# Engineering a nanobody against a Chloroflexota nucleic acid-binding protein

The target is a nucleic acid-binding protein from Chloroflexota.

Target sequence: MNLRYGSLRSCISCGLKVHKDQLLRLVSNAPGEVKLDRTGKHPGRGAYLCNKGECWESGLKKNRLERTLRVNISTVNKNMILQEIAASV

Starting nanobody, numbered sequentially: EVQLVESGGGLVQAGGSLRLSCAASGSIYRLQYTRWYRQAPGKQRELVASITNDDITKYVDSVKGRFTISRDNAENTLYLQMNSLKPEDTAVYYCWDLNPDLDYKSYWGQGTQVTVSS

Predicted structure:
Amino acid sequence: MNLRYGSLRSCISCGLKVHKDQLLRLVSNAPGEVKLDRTGKHPGRGAYLCNKGECWESGLKKNRLERTLRVNISTVNKNMILQEIAASV
Amino acid sequence: EVQLVESGGGLVQAGGSLRLSCAASGSIYRLQYTRWYRQAPGKQRELVASITNDDITKYVDSVKGRFTISRDNAENTLYLQMNSLKPEDTAVYYCWDLNPDLDYKSYWGQGTQVTVSS
């Protein structure tokens, strides 16, 4: 049985609700360190983001990622996230 | 305001080649995380190729091996070399850039038409 309907997630930027495998997952790995979760297995709260440039702009520019993950995210960390997500496609 | 300007589109026979260029209108604007998109009539705009500021490139499967994205940092110009063109490549091609130095603001070009005749 396919579990896709129980595995839907929403993009924090545009609200698109699709299977989590179709979204980029960002997690807080340690204090001050938010990163791309390539396996989907990292424990804890995730933030999900489309692989669309408009969604990256909105997600990184606004505090949506910080609110979803309940952490502060430095500019250095945001740039590392951008590097990771841009390289992953 | 910054504008991205595409050029190099046109009409070409199937099997032919075109090279698209994209440059920013402002002299101090530096392309960072750039992509080519395309939109065929009646279809959604779709990603074609991307290049990071660290020169990591990615392509959608339908163009892999035929299209090459590149950036000339000295000229601050993004290119898309399109070889072995097919009628299904017919679309308006758009340049897009996201600039983390400008608070992650992104910019679209106005588009350039590519028409591939059979």

All structures and binding changes here are computed, not measured.

## CDR3 and the neighbouring loops

The first variant is D54→N/Y104→E. Binder D54, in CDR2, hydrogen-bonds to target Q83, while Y104, in CDR3, lies against target L60, K78 and L82 and bonds to N79. At first look, the pair seems to hurt predicted binding badly. No reliable complex emerges, perhaps because a carboxylate suits the leucines poorly, though the two replacements are not separated.

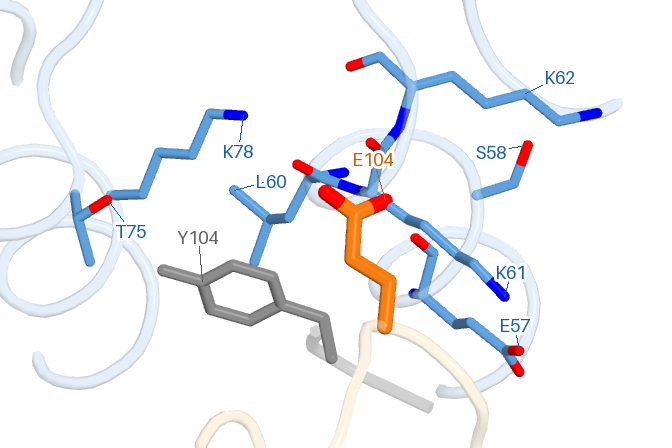
Y104→E overlaid on the earlier pose, with the old side chain gray, the new one orange, and target residues including L60, K61 and K78 blue. Each close-up shows one of several predicted models, with close polar atoms joined by dashes; only those that persist from model to model count as bonds in the text.

D103→E lengthens a CDR3 side chain that grazes target K61. The direction of predicted binding is upward, and this variant becomes the parent sequence, on which further replacements are made. E103 still only grazes K61, so the contacts do not explain the gain, although a longer acid may reach the positive charge more easily.

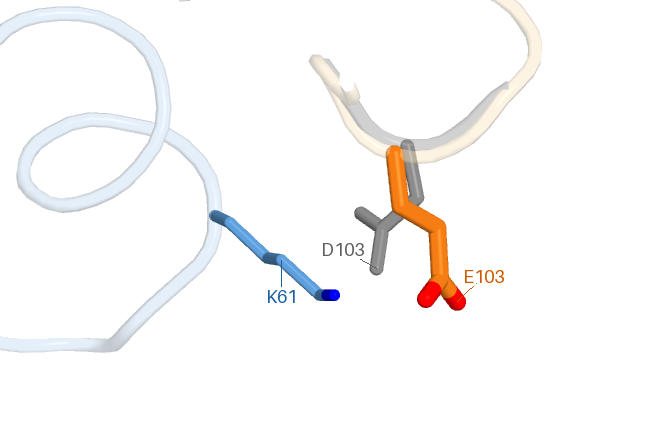
D103→E beside target K61.

Y104→L removes the ring that rests on target L60, K78 and L82 and the hydroxyl available to N79. The likely reading is a large loss in predicted affinity. The binder cannot be placed with confidence, suggesting that hydrophobicity alone cannot substitute for tyrosine's shape and polar tip.

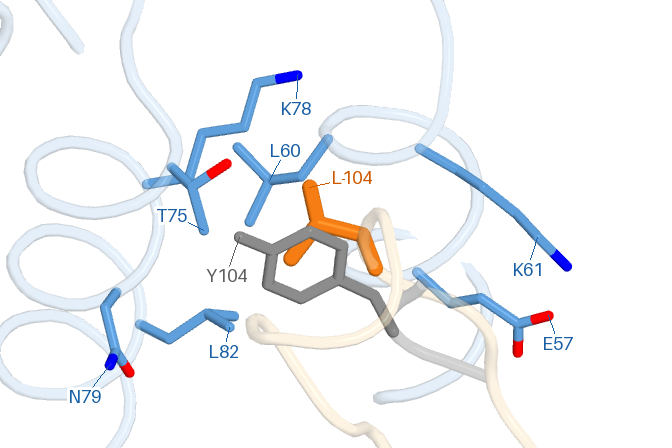
Y104→L among target L60, K78, N79 and L82.

In R35→T/T52→W, the CDR1 arginine contacts target W56 and the CDR2 threonine contacts target A86. This variant's modelled binding is far weaker than that of the parent sequence. Its placement is uncertain; either lost reach at binder position 35 or crowding at 52 could be responsible.

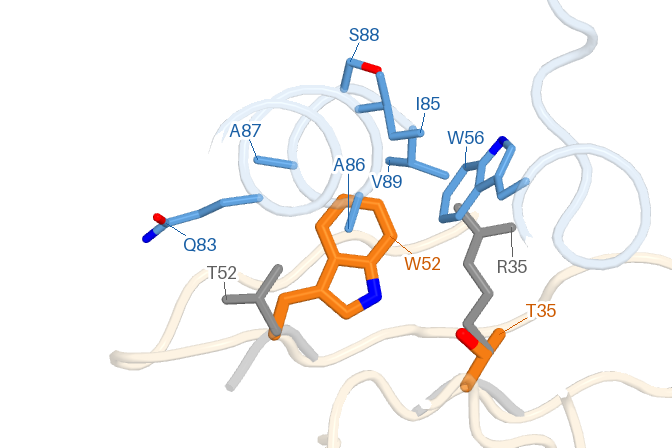
R35→T/T52→W overlaid on the earlier pose, near target W56, A86 and A87.

S106→K replaces a CDR3 serine that hydrogen-bonds to target E57 through both backbone and side chain. The replacement appears to hurt computed binding severely. Lysine forms a salt bridge with E57 and binder Y104 gains contact with target K61, but both hydrogen bonds disappear, as does binder L98's contact with E57. A flexible charge pair is apparently poor compensation for serine's close fit.

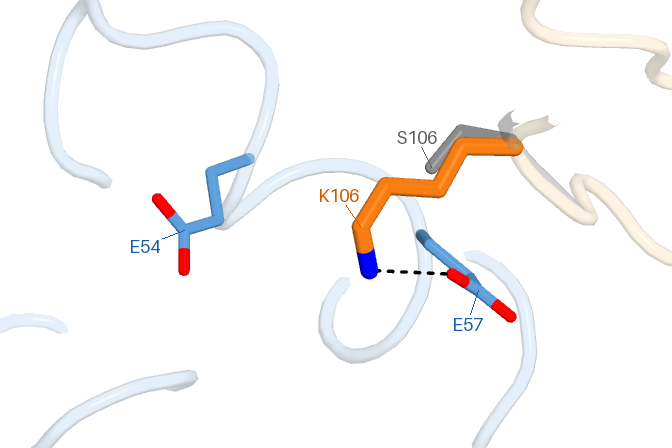
S106→K with target E54 and E57.

## CDR2 and the target's C-terminal end

Y33→N/S50→E changes a CDR1 ring covering target L82, Q83 and A86, and a CDR2 serine that brushes target V89. Predicted binding moves sharply downward. No dependable pose results, plausibly because the pair strips away nonpolar contact and puts a charge beside a valine.

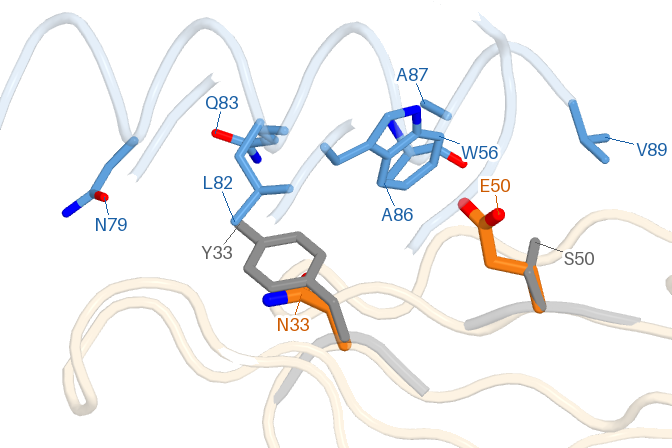
Y33→N/S50→E overlaid on the earlier pose, near target L82, Q83, A86 and V89.

S50→V alters only the serine at the edge of target V89. This is probably a gain in modelled affinity, and V50 is carried forward. Valine nestles against target A87 and V89, while binder R35 gains hydrogen bonds to the target backbone at A86 and S88. Binder T52 takes over from I56 against target A87, and binder L98 leaves target E57. A small nonpolar group may help seat the end of the target chain.

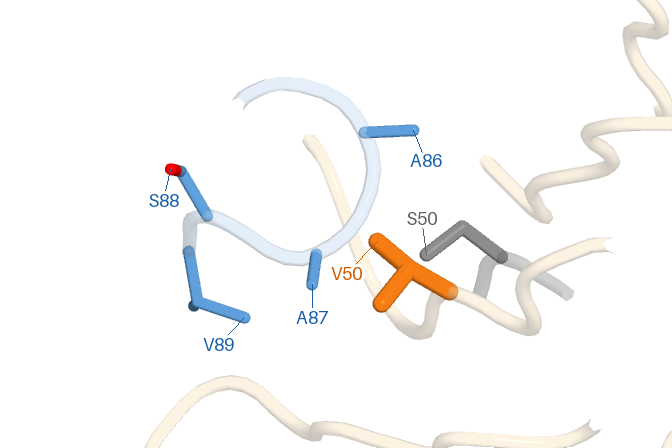
S50→V with target A86, A87, S88 and V89.

V50→S/D54→N withdraws that valine from target A87 and V89 and neutralizes the aspartate bonded to target Q83. Predicted binding is on par with that of the parent sequence, which is retained. S50 has no stable partner, N54 only skims Q83, binder R35 loses its two backbone bonds, and binder L47 leaves V89, while binder I56 regains A87. These contacts do not explain the tie, which suggests that valine's advantage depends on context.

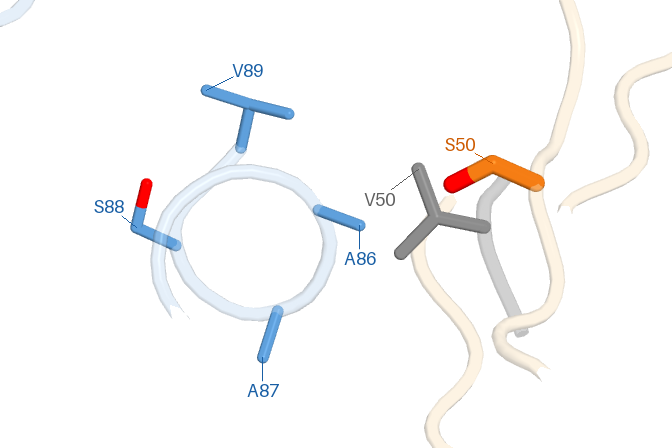
V50→S near target A87 and V89.

K58→Y puts a ring in place of the CDR2 lysine lying against target V89. It seems to damage predicted binding greatly. The complex has no trustworthy arrangement, possibly because a rigid ring cannot fit where lysine bends.

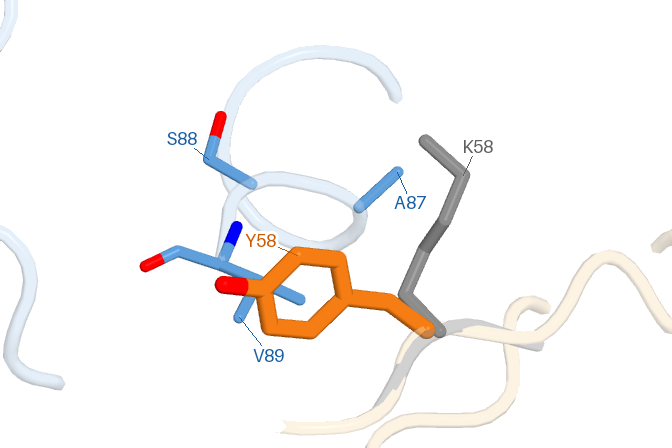
K58→Y overlaid on the earlier pose, beside target A87, S88 and V89.

T52→S/Y104→F trims a methyl from the threonine touching target A86 and A87, and the hydroxyl from the tyrosine bonded to target N79. The computed direction for binding is steeply downward. F104 keeps the ring contacts with target L60, K78 and L82 but loses the bond, S52 makes no lasting contact, and binder R35 releases target N51. Either small deletion could account for the loss.

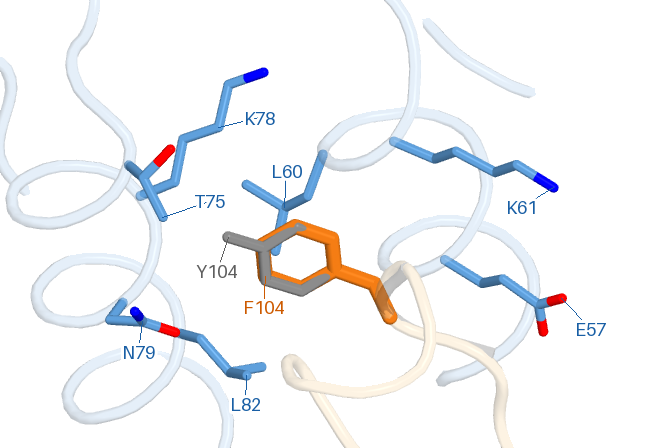
Y104→F among target L60, K78, N79 and L82.

Y33→F/K58→N alters the ring over target L82, Q83 and A86 and the lysine against target V89. The model points to a gain in affinity, and both replacements enter the parent sequence. F33 keeps the ring's contacts, and N58 retains V89 while hydrogen-bonding to the backbone of target A87. Binder R35 adds a bond to the backbone of target I85, and binder N53 replaces D54 as Q83's partner. Better backbone pairing may be the cause, but neither replacement is isolated.

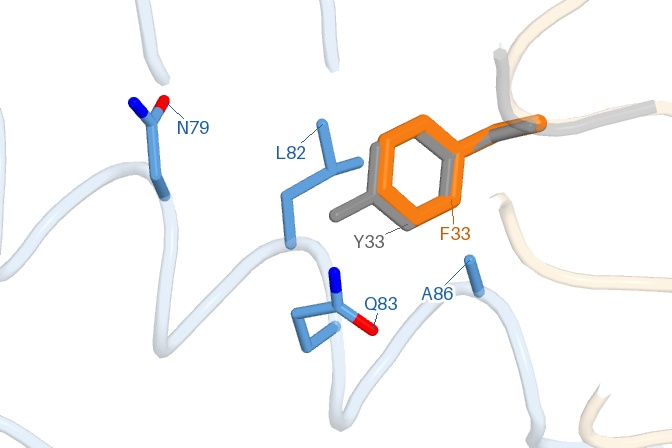
Y33→F with target N79, L82, Q83 and A86.

## The CDR3 tip and target K61

In E103→W/Y104→V, the outgoing glutamate by now forms a salt bridge with target K61, and the tyrosine contacts target L60, K61 and L82 and bonds to N79. This variant is predicted to bind far more weakly than the parent sequence. W103 touches K61 without pairing charges, and V104 merely brushes target E57, although binder D54 regains target Q83. Loss of tyrosine is a plausible cause, given the result with leucine.

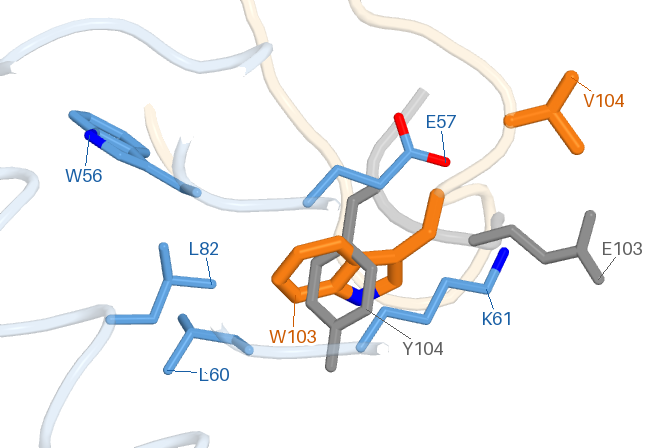
E103→W/Y104→V near target E57, L60, K61 and L82, with the old binder overlaid on the new pose.

L102→T changes a CDR3 residue with no persistent target contact. It appears to hurt modelled binding heavily. Threonine has no steady partner either, so contacts offer no explanation; an effect on loop shape is possible.

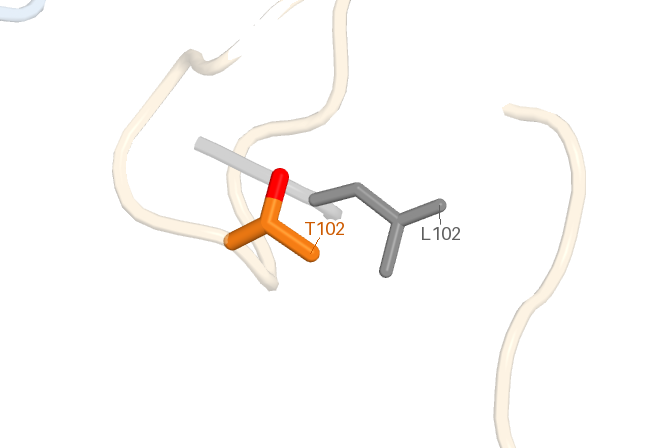
L102→T, with no target residue close enough to draw.

D54→N/E103→G replaces an aspartate that now only grazes target Q83 and the glutamate paired with target K61. Predicted binding shows no clear direction, and the parent sequence stands. The salt bridge vanishes, but N54 bonds to Q83 and binder Y104 gains target E57. These changes may offset each other, or the bridge may contribute little.

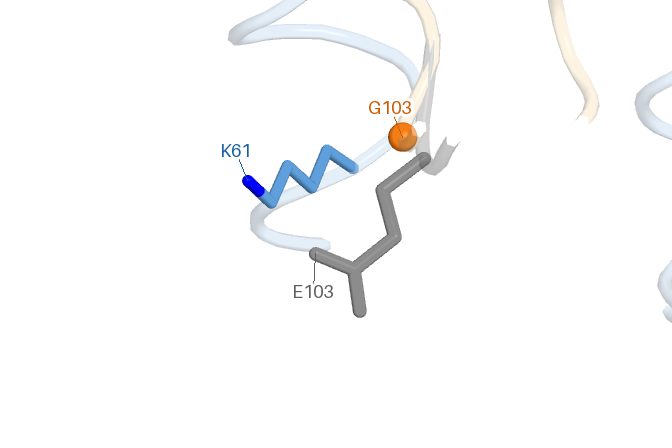
E103→G beside target K61.

## The W56 patch and the interface rim

F33→L/R35→M replaces the ring on target L82, Q83 and A86, together with the arginine that touches target W56 and bonds to N51 and the backbone of I85, A86 and S88. A large loss in affinity is expected. No convincing complex forms in the model; methionine cannot reproduce arginine's hydrogen bonds and leucine offers less surface, so both may contribute.

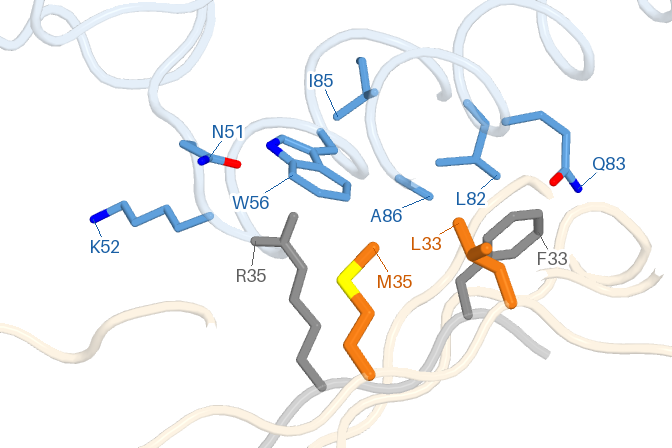
F33→L/R35→M with target N51, W56, L82, I85 and A86.

I56→F enlarges a CDR2 residue in glancing contact with target A87. Computed binding is about level with that of the parent sequence, so I56 stays. The ring does settle against A87, but extra contact here seems to be worth little.

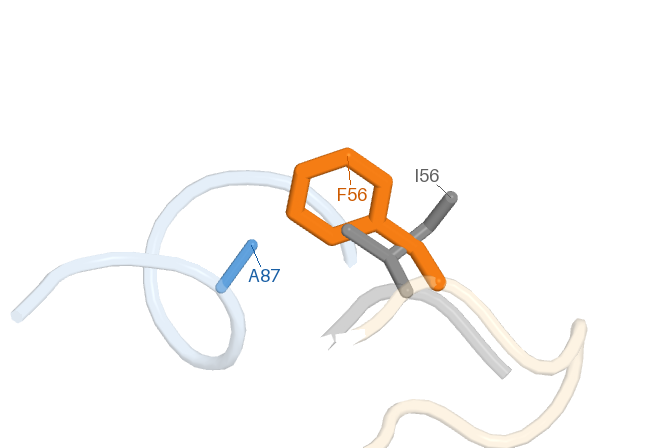
I56→F beside target A87.

W96→Y changes the CDR3 ring that lies over target G53 and W56. It seems to weaken predicted binding greatly. The binder's position becomes uncertain, suggesting that the broad indole covers the surface at the glycine in a way tyrosine cannot.

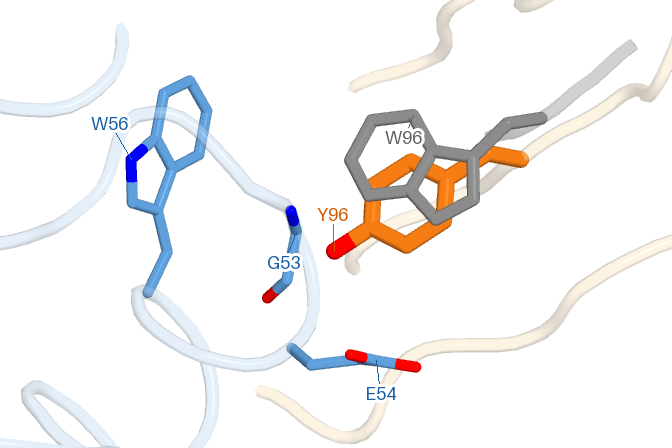
W96→Y with target G53, E54 and W56.

T34→S/K105→R alters a CDR1 threonine with no stable target partner and a CDR3 lysine that skims target E57. Predicted binding moves upward, and both replacements are kept. Their contacts are unchanged, leaving the gain unexplained and attributable only to the pair.

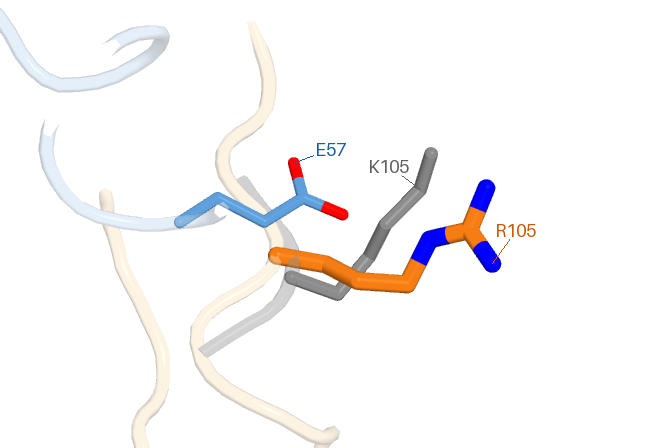
K105→R beside target E57.

N58→F removes the amide that bonds to the backbone of target A87 and lies against V89. This reads as a large loss in predicted affinity. As with tyrosine here, no reliable pose is found, suggesting that aromatic bulk is a problem beyond the missing bond.

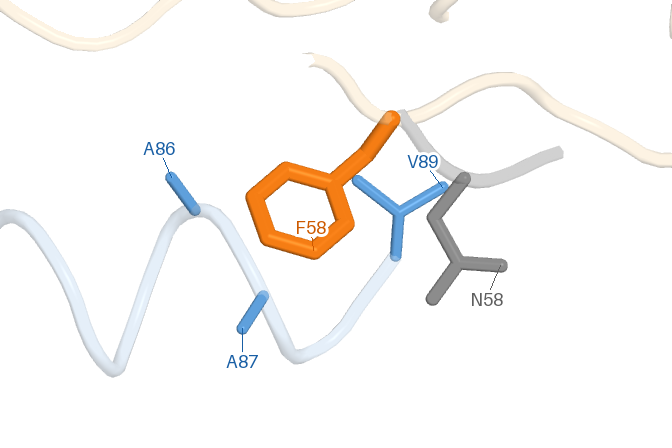
N58→F with target A86, A87 and V89.

## The interface as a whole

The best design carries Y33→F/T34→S/S50→V/K58→N/D103→E/K105→R. Its interface is modelled with confidence, and its predicted binding is far better than that of the starting nanobody.

Final sequence: EVQLVESGGGLVQAGGSLRLSCAASGSIYRLQFSRWYRQAPGKQRELVAVITNDDITNYVDSVKGRFTISRDNAENTLYLQMNSLKPEDTAVYYCWDLNPDLEYRSYWGQGTQVTVSS

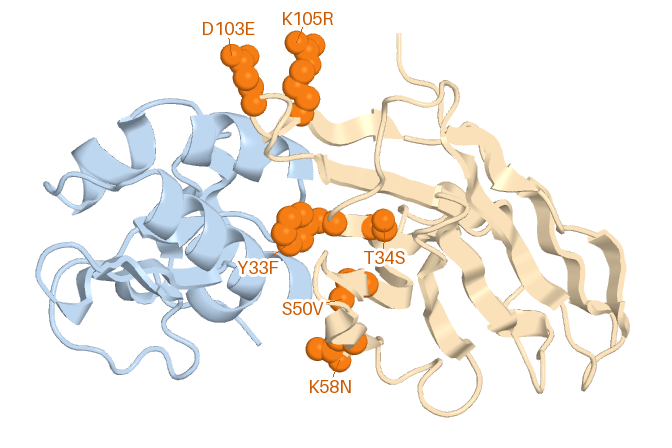
The final complex, with the target pale blue, the binder pale orange and side chains that differ from the start as orange spheres.

The predictions favor three binder rings on the target's helices: phenylalanine or tyrosine at 33 over target L82, Q83 and A86, tryptophan at 96 over target G53 and W56, and tyrosine at 104 against target L60 and L82, bonded to N79. Binder L98 and P100 add nonpolar cover on L82.

At the target's C-terminal end, they favor binder R35 and N58 for backbone hydrogen bonds, with compact V50 and T52 for close packing. In CDR3, they prefer serine to lysine at 106 and glutamate to aspartate at 103, though that charge may be dispensable.

They disfavor aromatic rings at binder position 58, every tested variant that removes Y104 or R35, and the paired changes that remove the ring at 33. They also favor keeping binder L102, a reminder that a residue without target contacts is not necessarily free to change.